The target was the HPr domain of the multiphosphoryl transfer protein from Escherichia coli O157:H7.

Target sequence: VLSAEFVVRNEHGLHARPGTMLVNTIKQFNSDITVTNLDGTGKPANGRSLMKVVALGVKKGHRLRFTAQGADAEQALKAIGDAIAAGLGEG

Starting minibinder sequence: PSRLERRMAEFRDWLKRIGEEELARIAEKGVKEGSISDEEVEKIKERLSKEFKRLGEDYLAEALREEEDDGKDVEWLMKVIKVVEVIRASQ

Predicted structure:
Amino acid sequence: VLSAEFVVRNEHGLHARPGTMLVNTIKQFNSDITVTNLDGTGKPANGRSLMKVVALGVKKGHRLRFTAQGADAEQALKAIGDAIAAGLGEG
Amino acid sequence: PSRLERRMAEFRDWLKRIGEEELARIAEKGVKEGSISDEEVEKIKERLSKEFKRLGEDYLAEALREEEDDGKDVEWLMKVIKVVEVIRASQ
């Protein structure tokens, strides 16, 4: 199981549009991926579920921890990190 | 009032303002009793999906209709409430 942490810089956090971009990025890969808002409840959520990802309540500056398990886990975490750094369509 | 009570009151008041008094009663009963019937879950999905679309949240409207959770317990309802809070904060 691989993990990585990234900071969300979106001015309005991970609302529906950037949340959709993140989920779509995750769906490109076969690995099992969870997302945890380290500045929220700390409960991991299924990264493929838009409802659960938005429900994390991610705000600007929050730290997210992704876990990935599967043959493409390293590639998935890199893609997720790149998408977040690019602003998830708001950048 | 507790944080849960305040969040429920705000959700109820919002539902009443958008004309969904029946959903407000369903949500309050569900939190109080700890369960929601399948019929009540379907009403919430149908009516809130329409409201999400009116707010420009088409992806979340679709995700709500397709949510795989059983929807019979308070955890599902609290997730829905959280998503509404996120949408409202991004308005």

All structures and changes in binding described here were computed predictions, not measurements.

The first candidate combined Y59D and V83I. Binder Y59, in helix 4, had rested against target T20, and V83, in helix 5, against target M51, V54 and A55. The pair ranked lower than the starting design. D59 made a hydrogen bond to T20 and I83 kept the valine's partners, but binder V86 lost touch with target H15. Either the loss of nonpolar surface at 59 or the extra bulk at 83 could have been responsible.

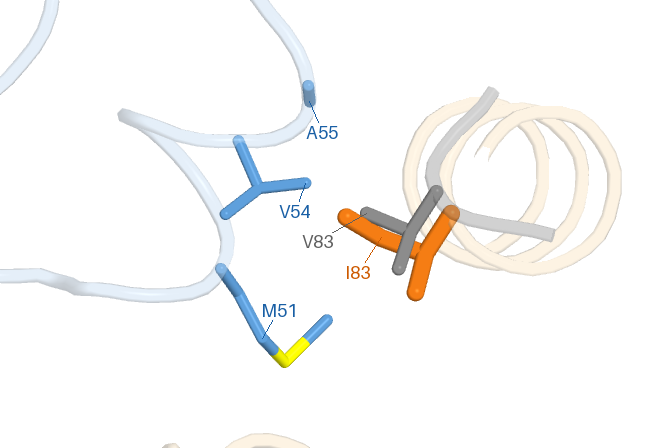
V83I beside target M51, V54 and A55, with the old side chain gray, the new one orange and target residues blue. Only one of the repeated predictions is pictured each time, with dashes for its possible hydrogen bonds; some don't hold up in repeat predictions, and the text doesn't count them.

The next candidate carried D38S, V83W and A89E. Of the original residues, only V83 had held steady contact with the target, at M51, V54 and A55. The design ranked far lower, and the binder could no longer be placed reliably. Tryptophan was plausibly too large for the valine's site, although its effect was not isolated.

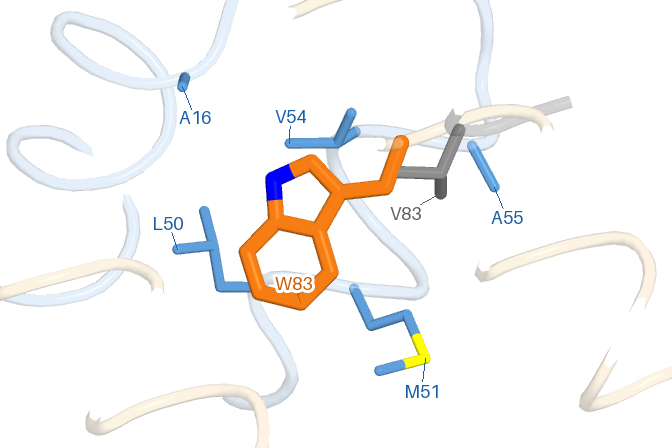
V83W with target A16, L50, M51, V54 and A55.

V83A, made alone, shortened the side chain facing the same patch. The modelled interface deteriorated sharply, leaving no dependable binding arrangement. Alanine probably could not fill the nonpolar space that valine had occupied.

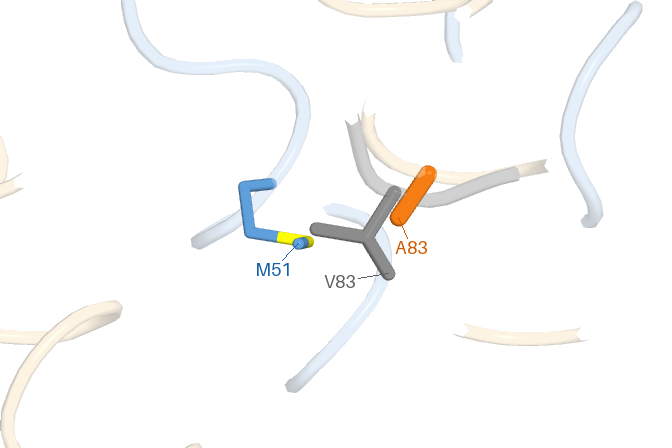
V83A near target M51, with the earlier binder superimposed on the new pose.

I36L and D69E changed two binder loop residues that had no lasting target contact. The ranking was essentially unchanged, and the starting design was retained. Neither new side chain engaged the target, and shifts elsewhere, including a new hydrogen bond from the backbone of binder G56 to target R17, brought no net benefit.

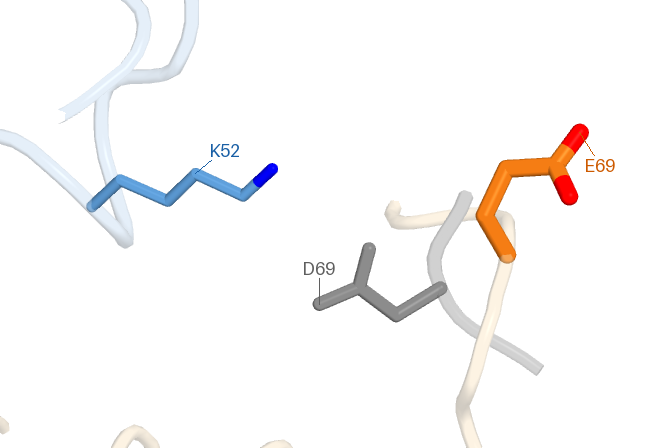
D69E shown with target K52.

V83M put a longer, flexible side chain where valine had met target M51, V54 and A55. This candidate ranked far lower, with no trustworthy placement on the target. Together with the alanine result, this suggested that hydrophobicity was not enough and that the site favored valine's compact, branched shape.

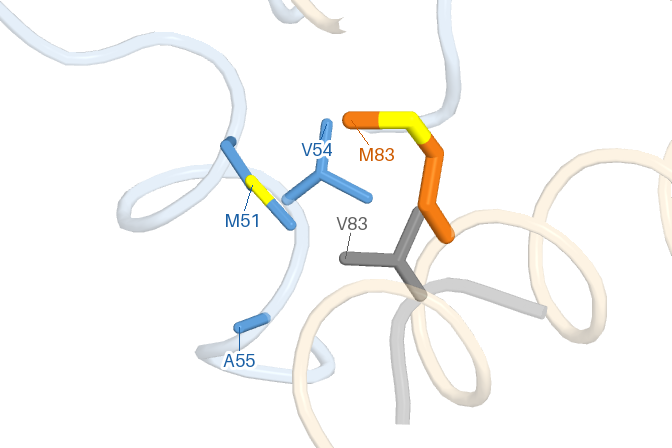
V83M alongside target M51, V54 and A55.

K79T replaced a helix 5 lysine that had touched target K52 and A55, holding its positive charge near that of K52. The modelled interface improved, and this became the best design so far. T79 lay against target M51 and K52, while binder E67 gained a salt bridge to K52. Removing the lysine likely relieved repulsion and let K52 pair with the glutamate.

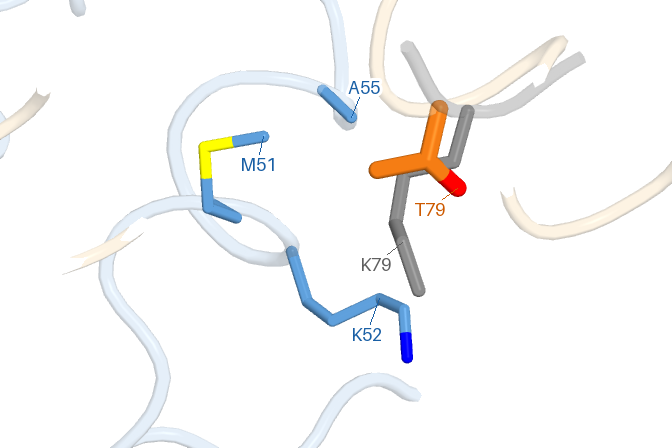
K79T with target M51, K52 and A55.

On that background, K82D reversed the charge of a helix 5 residue bordering target A55. It ranked about level and was not kept. D82 still touched A55, suggesting that this contact depended little on charge. Elsewhere, binder Y59 gained a hydrogen bond to target R17, and binder A63 reached target M51.

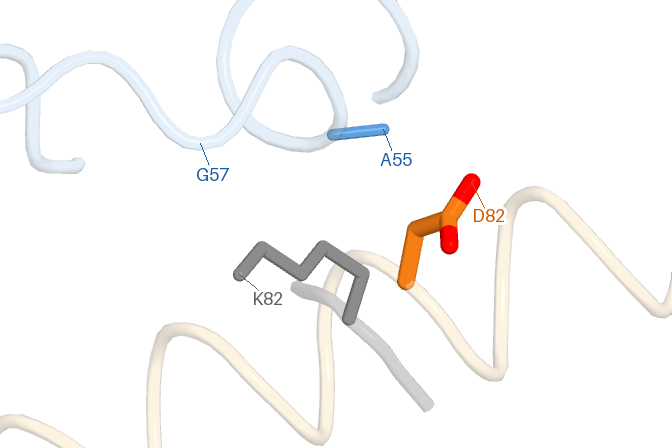
K82D beside target A55 and G57.

L60M and V86I came together. Binder L60, in helix 4, had contacted target A16 and L50, and V86, in helix 5, target H15 and V54. The modelled interface probably deteriorated, and neither mutation was carried forward. M60 extended its reach to target M51 and V54, but I86 lost H15 and binder V83 lost V54. The new side chains may have crowded V83, though neither could be singled out.

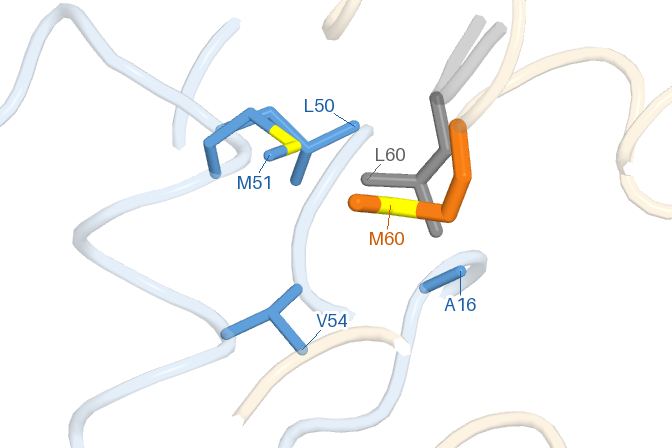
L60M among target A16, L50, M51 and V54.

Another candidate paired S35G, in a loop, with S90L, near the end of helix 5. Neither serine made consistent target contact in the best design so far. The candidate ranked higher, and both mutations were adopted. L90 settled against target H12 and H15, binder A63 picked up target M51, and G35 stayed out of the interface. Leucine covering the histidine rings was the likelier explanation, but it was not tested alone.

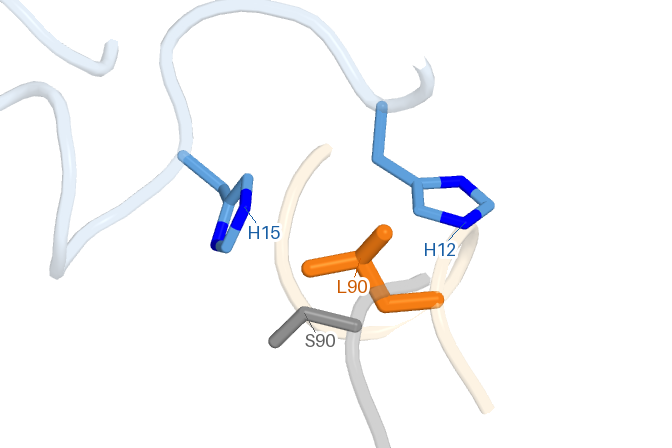
S90L next to target H12 and H15.

Y59M then exchanged the aromatic ring lying on target T20 for a flexible, nonpolar chain. The modelled interface improved, making this the best design so far. M59 kept T20 and added target R17. A slimmer side chain may have fitted more easily along the threonine and the hydrocarbon portion of the arginine.

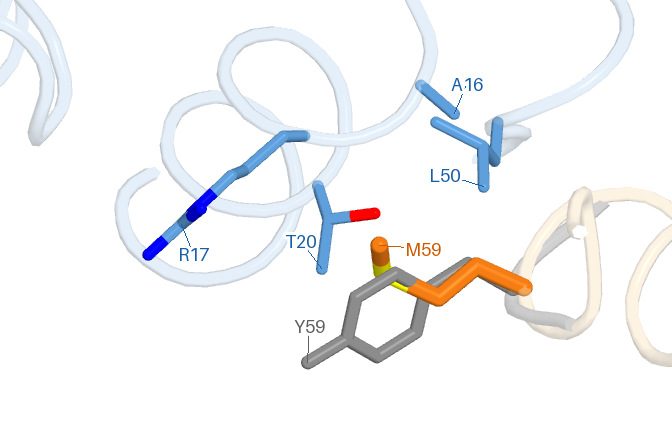
Y59M with target A16, R17, T20 and L50.

K82H revisited the binder lysine next to target A55. The ranking hardly moved, so lysine stayed. Histidine preserved the A55 contact just as aspartate had, consistent with a tolerant position at the edge of the interface.

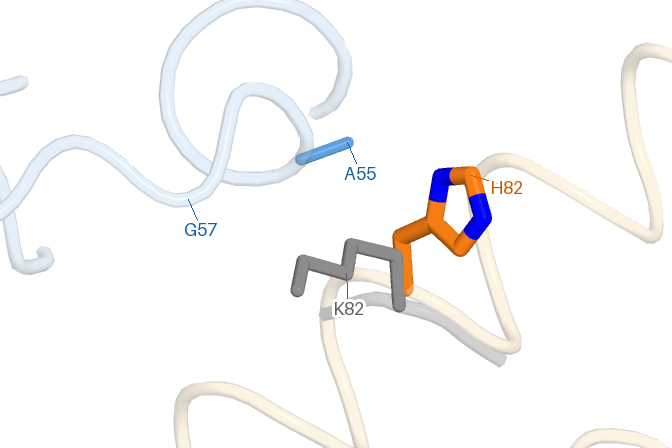
K82H beside target A55 and G57.

I36L was next combined with two reversions, M59Y and T79K. Binder I36 had been outside the interface, whereas M59 had touched target R17 and T20, and T79 target M51 and K52. The result ranked far lower. Y59 retained only T20, K79 touched only target A55, and L36 made no steady contact. Binder E67 lost its salt bridge to K52 and its hydrogen bond to target S49, and binder A63 lost target L50. Undoing two individually favorable mutations most likely explained the drop.

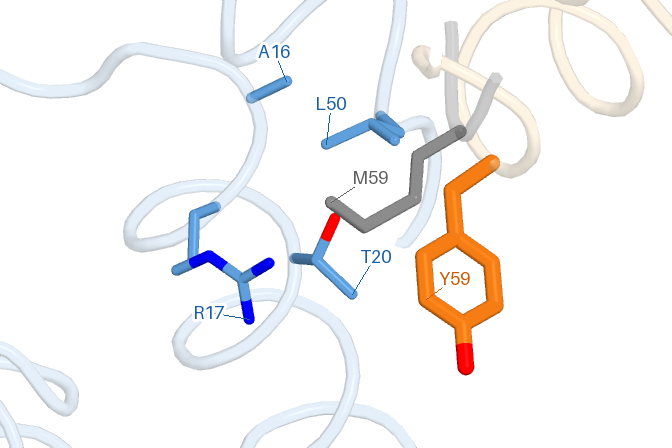
M59Y with target A16, R17, T20 and L50.

L64Y and V83W introduced aromatic rings into helices 4 and 5. Both original residues had leaned on target M51, with V83 also meeting V54 and A55. The modelled interface deteriorated severely, and the binder's position became uncertain. Crowding around M51 was a reasonable inference, in line with the earlier candidate containing V83W, but the tyrosine's share was unknown.

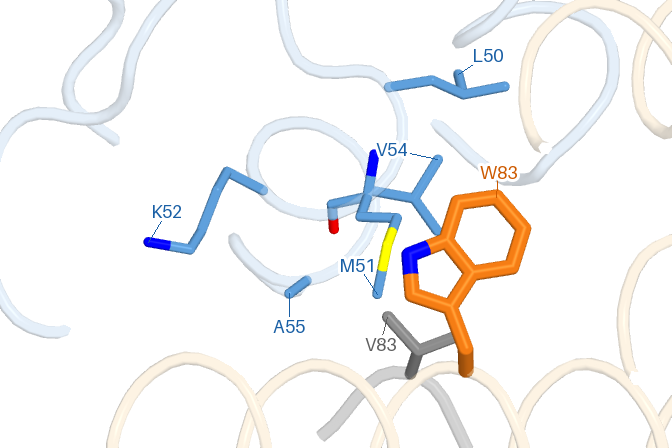
V83W with target L50, M51, K52, V54 and A55.

A63Y and L64N altered neighbors in helix 4, where A63 had sat against target L50 and M51, and L64 against M51. This candidate ranked far below the best design so far and gave no credible bound arrangement. Tyrosine may have been too bulky for the alanine's space, asparagine too polar for the methionine surface, or both.

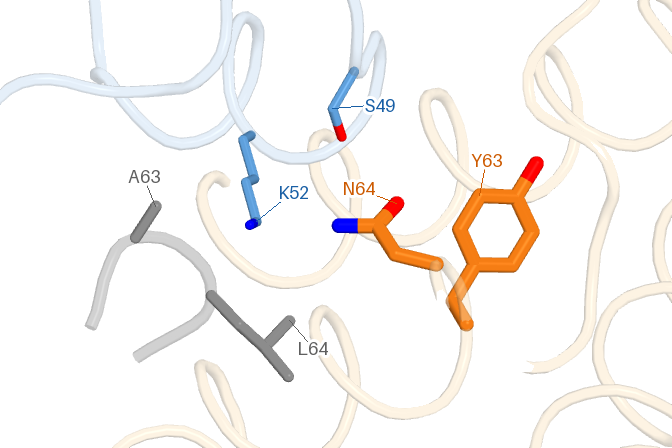
A63Y and L64N near target S49 and K52, with the earlier binder superimposed on the new pose.

G35S, M59L and G71N were made together. The two loop glycines had no steady partners on the target, while M59 had contacted target R17 and T20. The candidate ranked higher, and all three mutations were kept. L59 touched target A16 as well as R17 and T20, and both loop positions remained outside the interface. Binder E67 gave up its salt bridge to target K52, but nestled against target S49 and gained a hydrogen bond to the backbone of target L50. A closer fit by leucine was plausible, although the loop mutations or the rearrangement of E67 could also have contributed.

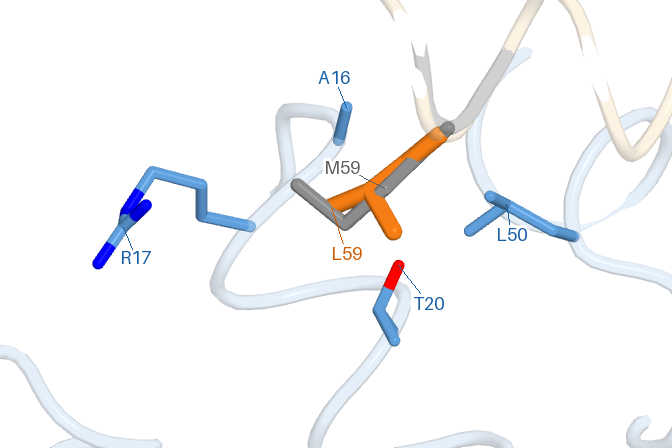
M59L with target A16, R17, T20 and L50.

That candidate was the best overall. It differed from the start by Y59L, G71N, K79T and S90L, ranked far higher, and had a confidently predicted interface.

Final sequence: PSRLERRMAEFRDWLKRIGEEELARIAEKGVKEGSISDEEVEKIKERLSKEFKRLGEDLLAEALREEEDDNKDVEWLMTVIKVVEVIRALQ

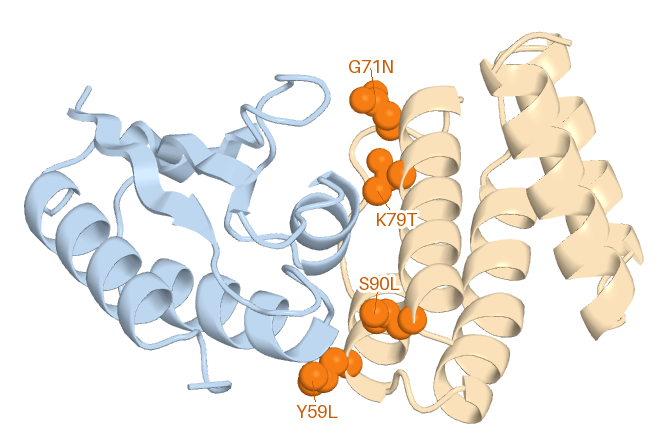
The whole final complex, with the target pale blue, the binder pale orange and side chains that differ from the start as orange spheres.

The predictions favored a closely fitted nonpolar core over target A16, L50, M51, V54 and A55, supplied by binder L60, A63, L64, V83 and V86. Valine at 83 was the clearest requirement: alanine and methionine each ranked far lower alone, and every combination containing isoleucine or tryptophan there also lost ground. Candidates that put aromatic bulk into this core, with or without a polar neighbor, fared very poorly.

Around the core, the predictions favored a nonaromatic, hydrophobic side chain at binder 59, facing target R17 and T20, and a small neutral one such as threonine at 79, avoiding positive charge beside target K52. Leucine at 90, against target H12 and H15, was also favored, though only as part of a pair of mutations. Acidic residues supplied the final polar contacts, with binder E67 hydrogen bonding to target S49 and the L50 backbone and binder E75 forming a salt bridge to target K43, but neither was varied. Binder position 82 accepted lysine, aspartate or histidine with little predicted difference.